# Fitting a nanobody to a cupin domain

A tryptophan, flanked on its strand by a glutamate and a leucine, is the landmark of this site on the target, a Cupin type-2 domain-containing protein.

Target sequence: MLMQLNGVGVANVTFEPACRNNWHIHYGEKGGGQILLVTGGRGWYQEWGKEAQVLHAGDVVAIPVGVKHWHGAAKDSWFAHIAIEVPGENTSNEWLEPVSEEEYKKLK

Starting nanobody (VHH): DVQLVESGGGLVQPGGSLRLSCAASGFTIGSRATGWFRQAPGKEREFIGSITARGGLAFYAVSEKGRFTISRDNSKNTLYLQMNSLRPEDTAVYYCAALRDAYGWNVKYYWGQGTLVTVSS

All structures and binding outcomes here are computed, and none has been measured. Numbering runs sequentially along each chain and follows no antibody scheme. Edits are always in the binder, and each candidate is built on and compared with the incumbent, the best design so far.

## 1. A33V

Does A33V improve binding to the target? No, it is a predicted regression. In CDR1, A33 lightly touches target E94 and L96, while the valine candidate has no reliable pose. A branched side chain may not fit there.

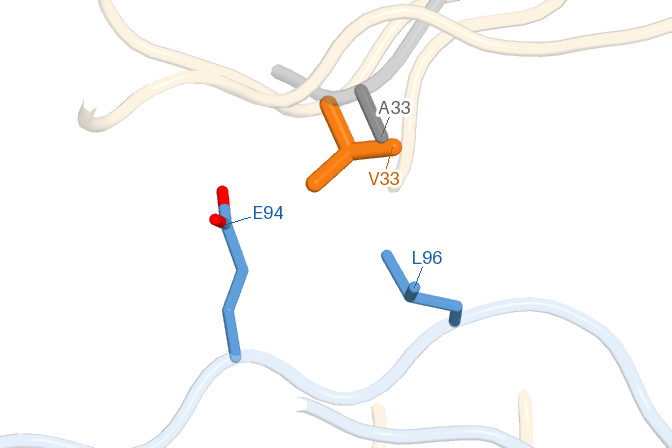
A33V beside target E94 and L96, with the old side chain gray, the new one orange and target residues blue. Here and below, any dashes link polar atoms that lie close in one sampled model; the discussion ignores those that don't recur across predictions.

## 2. A53N/R54V

How does A53N/R54V compare with the incumbent? It is predicted to underperform. Both original CDR2 residues make backbone hydrogen bonds to target E94. Binder R54 also lies against target Y27 and bonds to Y27, S92 and the N90 backbone. The candidate cannot be placed confidently, perhaps because this network is disrupted, though neither edit is isolated.

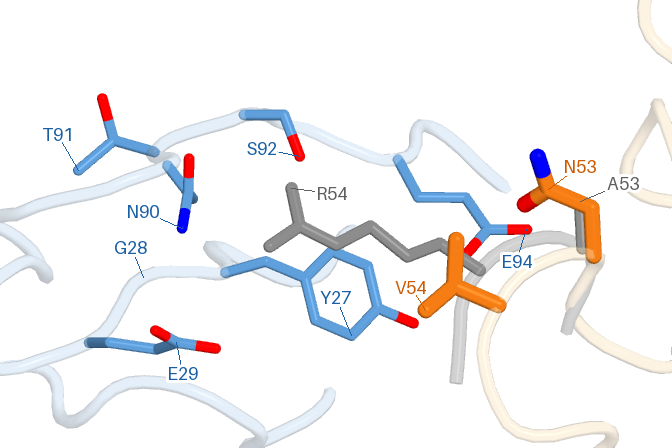
A53N/R54V near target Y27, N90, S92 and E94.

## 3. W105G

Would you agree that W105G makes a better binder? No, predicted binding is about equal. In CDR3, W105 rests against target C19, whereas glycine only grazes target N22 and W95. Binder T52 gains contact with target E94, and binder V107 shifts from target P98 to N22. The large ring appears dispensable.

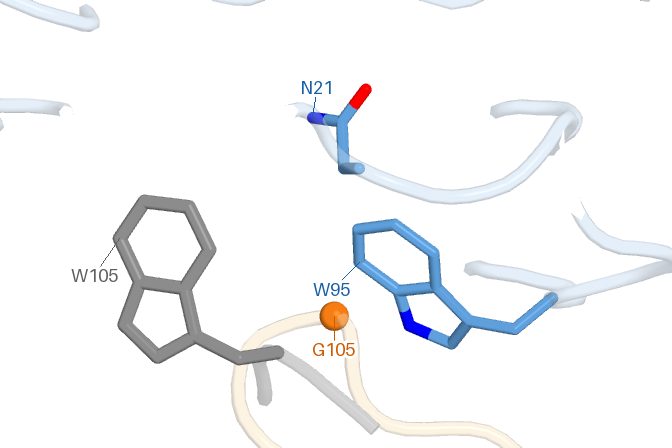
W105G near target N21 and W95, with the old binder laid onto the new pose.

## 4. A33R/R54H

Is A33R/R54H an improvement? No, it is a large predicted regression, with no dependable pose. It puts a long side chain where alanine skims target E94 and L96, and removes the arginine reaching target N90 and S92. Crowding, lost bonds or both could be responsible.

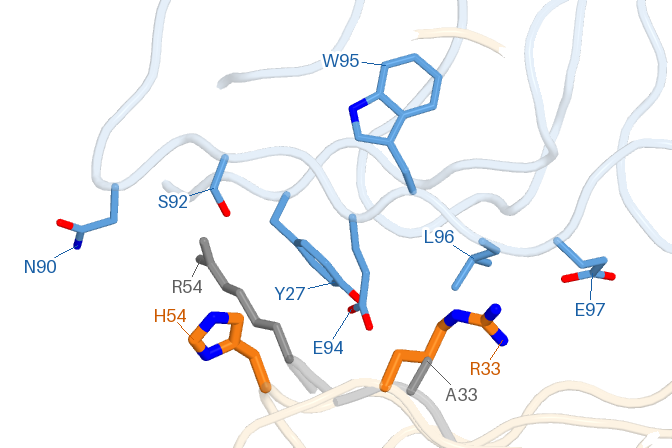
A33R/R54H near target Y27, N90, S92, E94 and L96.

## 5. L99I

How does L99I fare against the incumbent? It is predicted to outperform it and is carried forward. Both side chains at this CDR3 position sit against target L96, but binder N106 now gains a backbone hydrogen bond to target N22. Isoleucine branches closer to the backbone, which may settle the loop while preserving the hydrophobic contact.

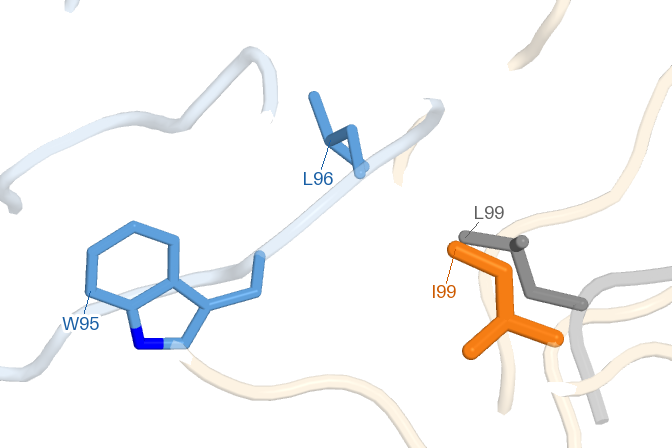
L99I beside target W95 and L96.

## 6. W105S

Would you agree that W105S beats the incumbent? Yes, it is predicted to bind better, and it joins L99I. Both the incumbent's tryptophan and the new serine only brush target R20, N21 and N22, so contacts do not explain the gain. A small polar group may suit this loosely engaged CDR3 position.

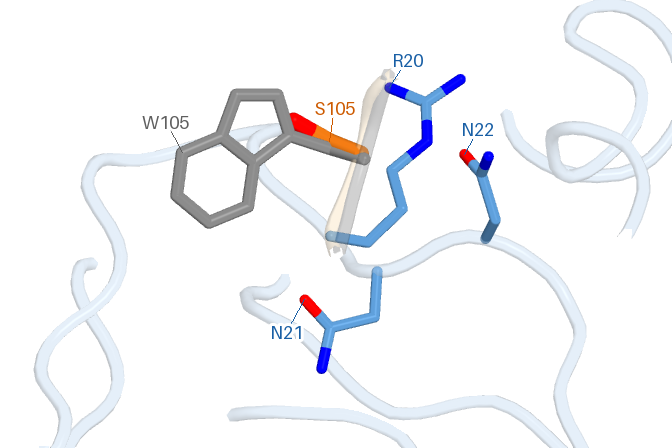
W105S beside target R20, N21 and N22.

## 7. L57R/A102V

Does L57R/A102V improve binding? No, the predicted regression is large. In CDR2, leucine skims target I25, Y27 and G66, while arginine bonds to the G66 backbone. In CDR3, valine keeps alanine's contact with target W95.

Binder T52 and V107 gain contacts, but binder Y103 loses target W95, and binder G104 and N106 lose their hydrogen bonds to target N22. The CDR3 disturbance plausibly outweighs the gains, though either edit could cause it.

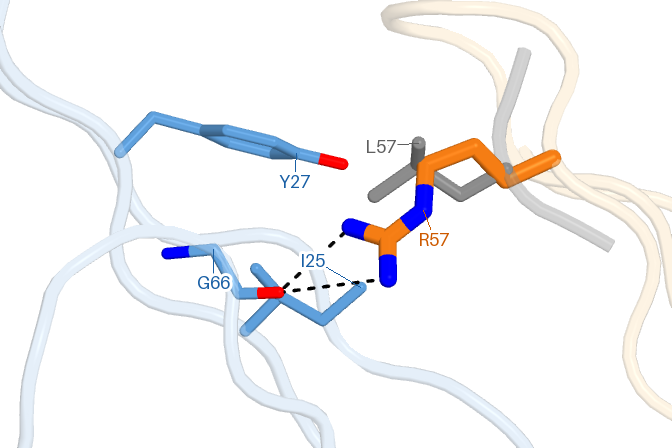
L57R beside target I25, Y27 and G66.

## 8. L57F

How does L57F affect binding? It is predicted to match the incumbent, which stays. Leucine's faint contacts with target I25, Y27 and G66 become a faint contact with Y27 alone. The ring seems to find no useful surface.

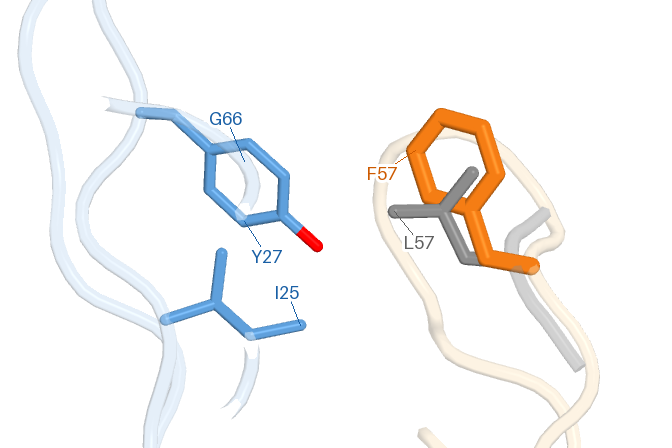
L57F beside target I25, Y27 and G66.

## 9. Y103F

Would you call Y103F the better binder? No, it is computed to be about equal. Either ring at this CDR3 position leans on target W95, suggesting that the tyrosine hydroxyl contributes little.

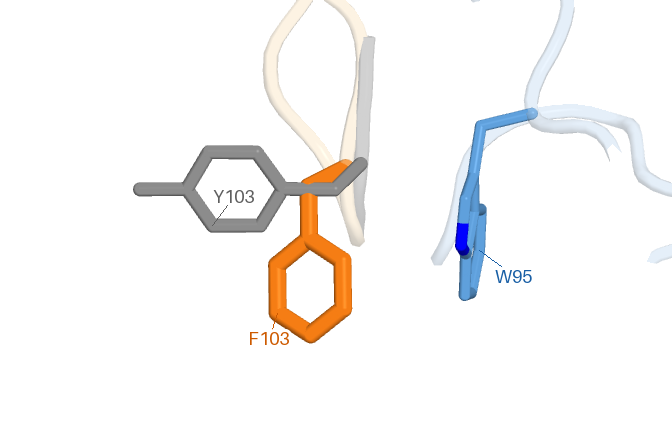
Y103F beside target W95.

## 10. L57Q

Is L57Q an improvement? No, predicted binding is neither better nor worse. Glutamine grazes target I25, Y27 and G66 just as leucine does. With aliphatic, aromatic and neutral polar residues faring alike, position 57 looks peripheral.

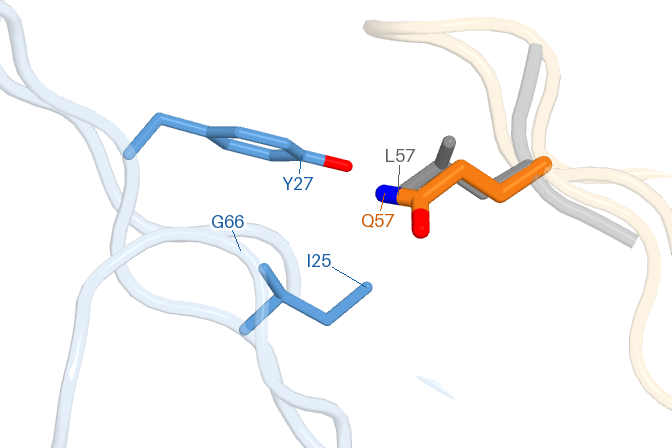
L57Q beside target I25, Y27 and G66.

## 11. S50R

How does S50R compare with the incumbent? It is predicted to fall far behind. The CDR2 serine lies just within reach of target K68 and E97, and the arginine candidate yields no trustworthy pose. Although arginine could pair with the glutamate, its bulk or repulsion from the lysine may prevail.

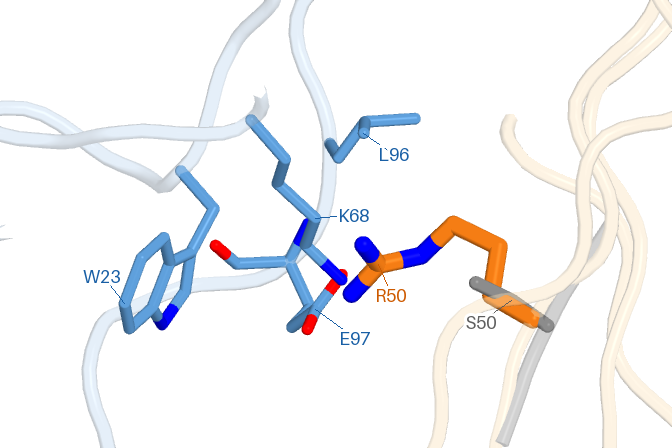
S50R laid onto the earlier design's pose, near target W23, K68, L96 and E97.

## 12. Y109R

Would you agree that Y109R binds better? No, it is predicted to bind worse. This CDR3 tyrosine brushes target E97 and P98, while arginine brushes only E97, and binder Y103 loses its contact with target W95. The tyrosine may help by supporting the loop's shape.

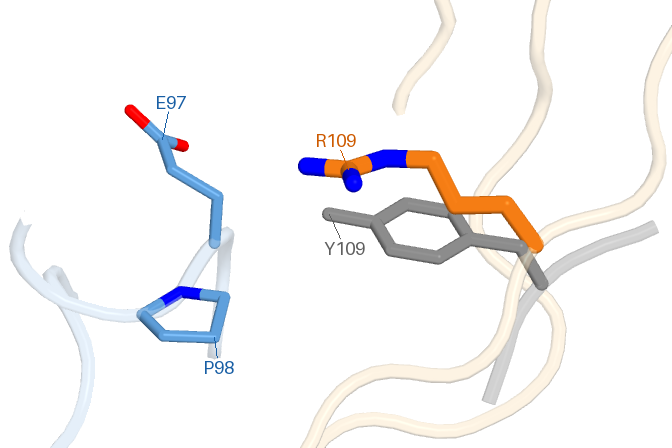
Y109R beside target E97 and P98.

## 13. I99T

Does I99T improve binding? No, it is a modelled regression. Threonine gives up isoleucine's contact with target L96 and merely grazes W95. New contacts from binder G104 and V107 to target N22, and binder Y109 to target E97, do not compensate. The target leucine probably needs a hydrophobic partner.

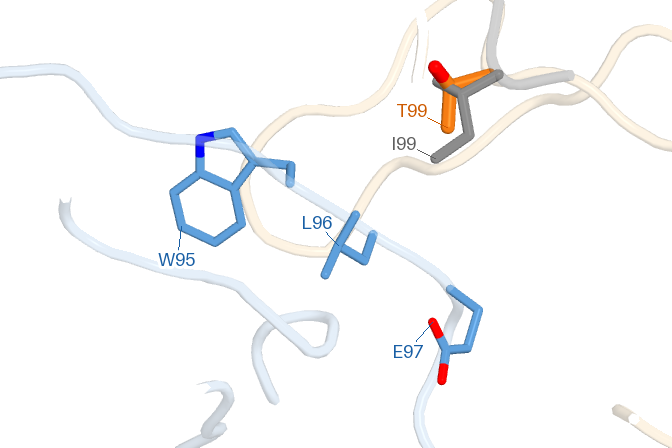
I99T beside target W95, L96 and E97.

## 14. T52M

How does T52M fare against the incumbent? It is predicted to underperform by a wide margin. In CDR2, threonine lightly touches target I25, Y27, E94 and L96, while the methionine candidate cannot be placed reliably. Those surrounding residues may leave no room for a longer side chain.

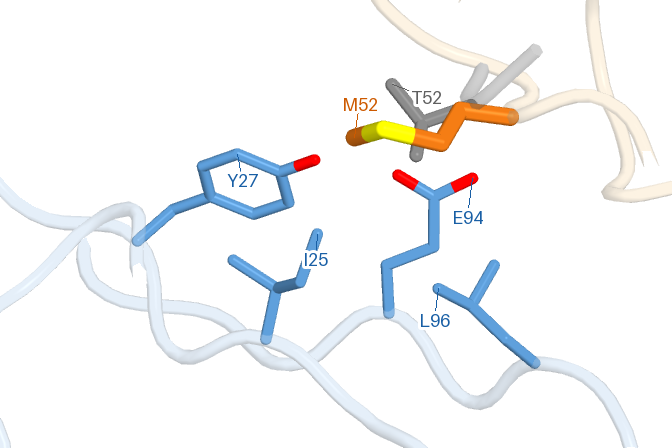
T52M among target I25, Y27, E94 and L96.

## 15. Y103E/V107Y

Would you call Y103E/V107Y the better binder? No, its predicted binding is far worse. Binder position 103 leaves target W95 and finds no stable partner. Also in CDR3, position 107 trades target P98 for N22 and W95, hydrogen bonding to the latter, and binder Y109 engages target E97 and P98.

However, binder G104 and N106 lose their backbone bonds to target N22. As in candidate 7, added contacts seem a poor exchange for these, though neither edit can be blamed alone.

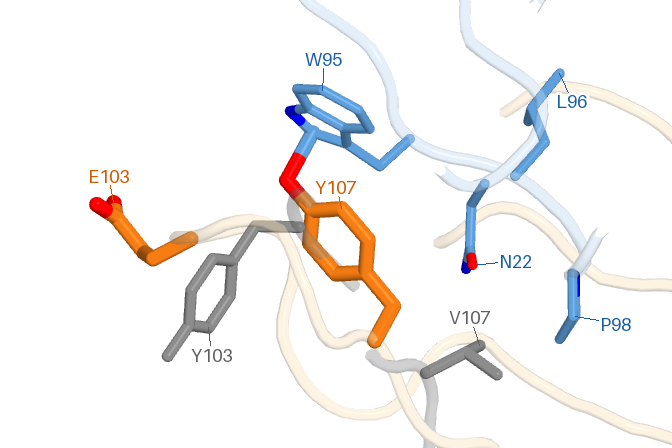
Y103E/V107Y near target N22, W95, L96 and P98.

## 16. Y103G/G104P

Is Y103G/G104P an improvement? Yes, a predicted improvement, and both edits enter the incumbent. Proline takes over the tyrosine's contact with target W95 and keeps position 104's backbone-to-backbone bond with target N22. The new G103 adds a backbone bond to N22. Flexible glycine beside rigid proline may favor the turn this surface needs, but the credit belongs to the pair.

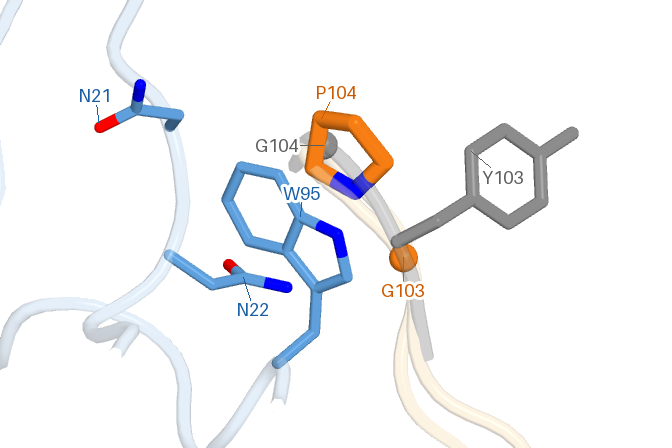
Y103G/G104P beside target N21, N22 and W95.

## 17. R54K/P104Y

How does R54K/P104Y compare with the incumbent? It is predicted to do far worse. Lysine keeps arginine's contacts with target Y27, S92 and E94 but loses the bond to the N90 backbone. Tyrosine retains proline's contacts with target N22 and W95. The cost may lie in losing arginine's forked hydrogen-bonding tip, proline's rigidity or both.

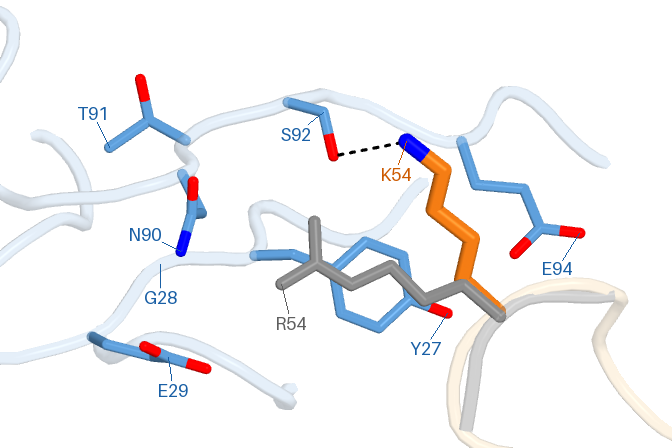
R54K near target Y27, N90, S92 and E94.

## 18. G103L

Would you agree that G103L beats the incumbent? No, it is expected to bind worse. The backbone bond to target N22 survives, so the contacts offer no explanation. Aromatic residues fit here before proline arrives at 104, so any need for glycine's flexibility may depend on that neighbor.

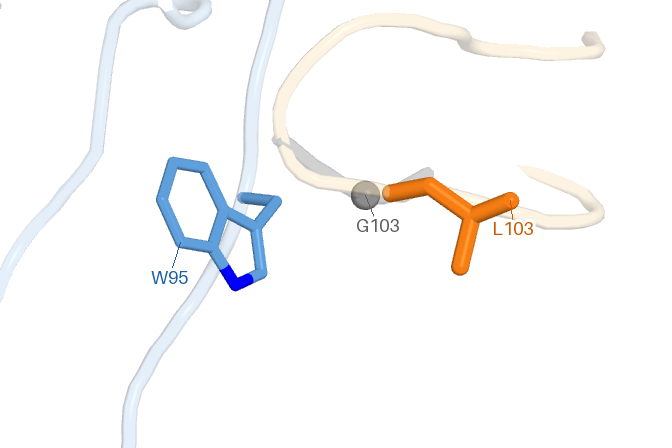
G103L beside target W95.

## 19. R54E/F59L

Does R54E/F59L improve binding? No, it is a large predicted regression. Glutamate keeps arginine's other contacts but loses the bond to target N90, and it brings negative charge near target E94. Also in CDR2, F59 nestles against target I25, W48 and K68, of which leucine retains only K68. Either change could account for the decline.

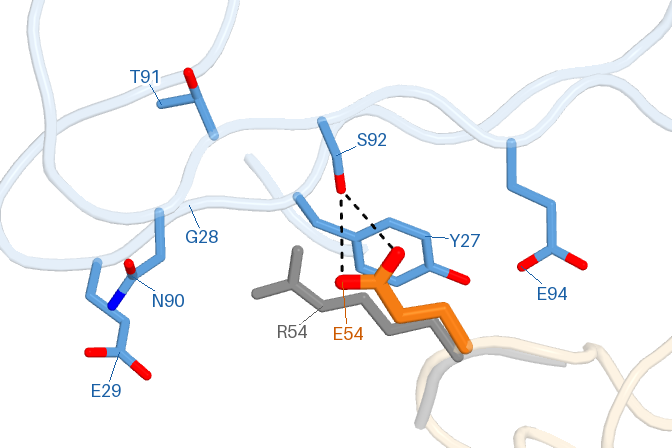
R54E near target Y27, E29, N90, S92 and E94.

## What this target wants

The best design is candidate 16, carrying L99I/Y103G/G104P/W105S. It is predicted to bind far better than the start, and its interface is modelled with confidence.

Final sequence: DVQLVESGGGLVQPGGSLRLSCAASGFTIGSRATGWFRQAPGKEREFIGSITARGGLAFYAVSEKGRFTISRDNSKNTLYLQMNSLRPEDTAVYYCAAIRDAGPSNVKYYWGQGTLVTVSS

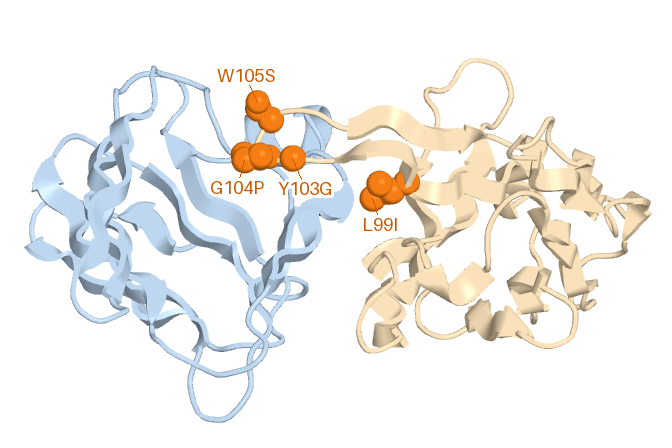
The final complex, with the target pale blue, the binder pale orange and side chains that differ from the start as orange spheres.

In and around CDR2, the predictions favor keeping binder R54, which spans target Y27, N90, S92 and E94, although it is only ever replaced alongside another edit. Binder A53 adds a backbone bond to target E94. Aromatic F47 and F59 of the binder meet target W48, which binder Y60 also holds through a backbone bond.

In CDR3, they favor isoleucine at 99 against target L96, a glycine–proline pair at 103–104 facing target N22 and W95, and serine at 105. Binder A102 and V107 supply compact hydrophobic contacts to target W95 and P98, while binder G103, P104 and N106 make backbone bonds to target N22.

The predictions tolerate phenylalanine or glutamine at binder position 57. They disfavor the larger residues tried at 33, 50 and 52, threonine at 99, arginine at 109, and edits that gain side-chain contacts at the expense of the backbone bonds to target N22.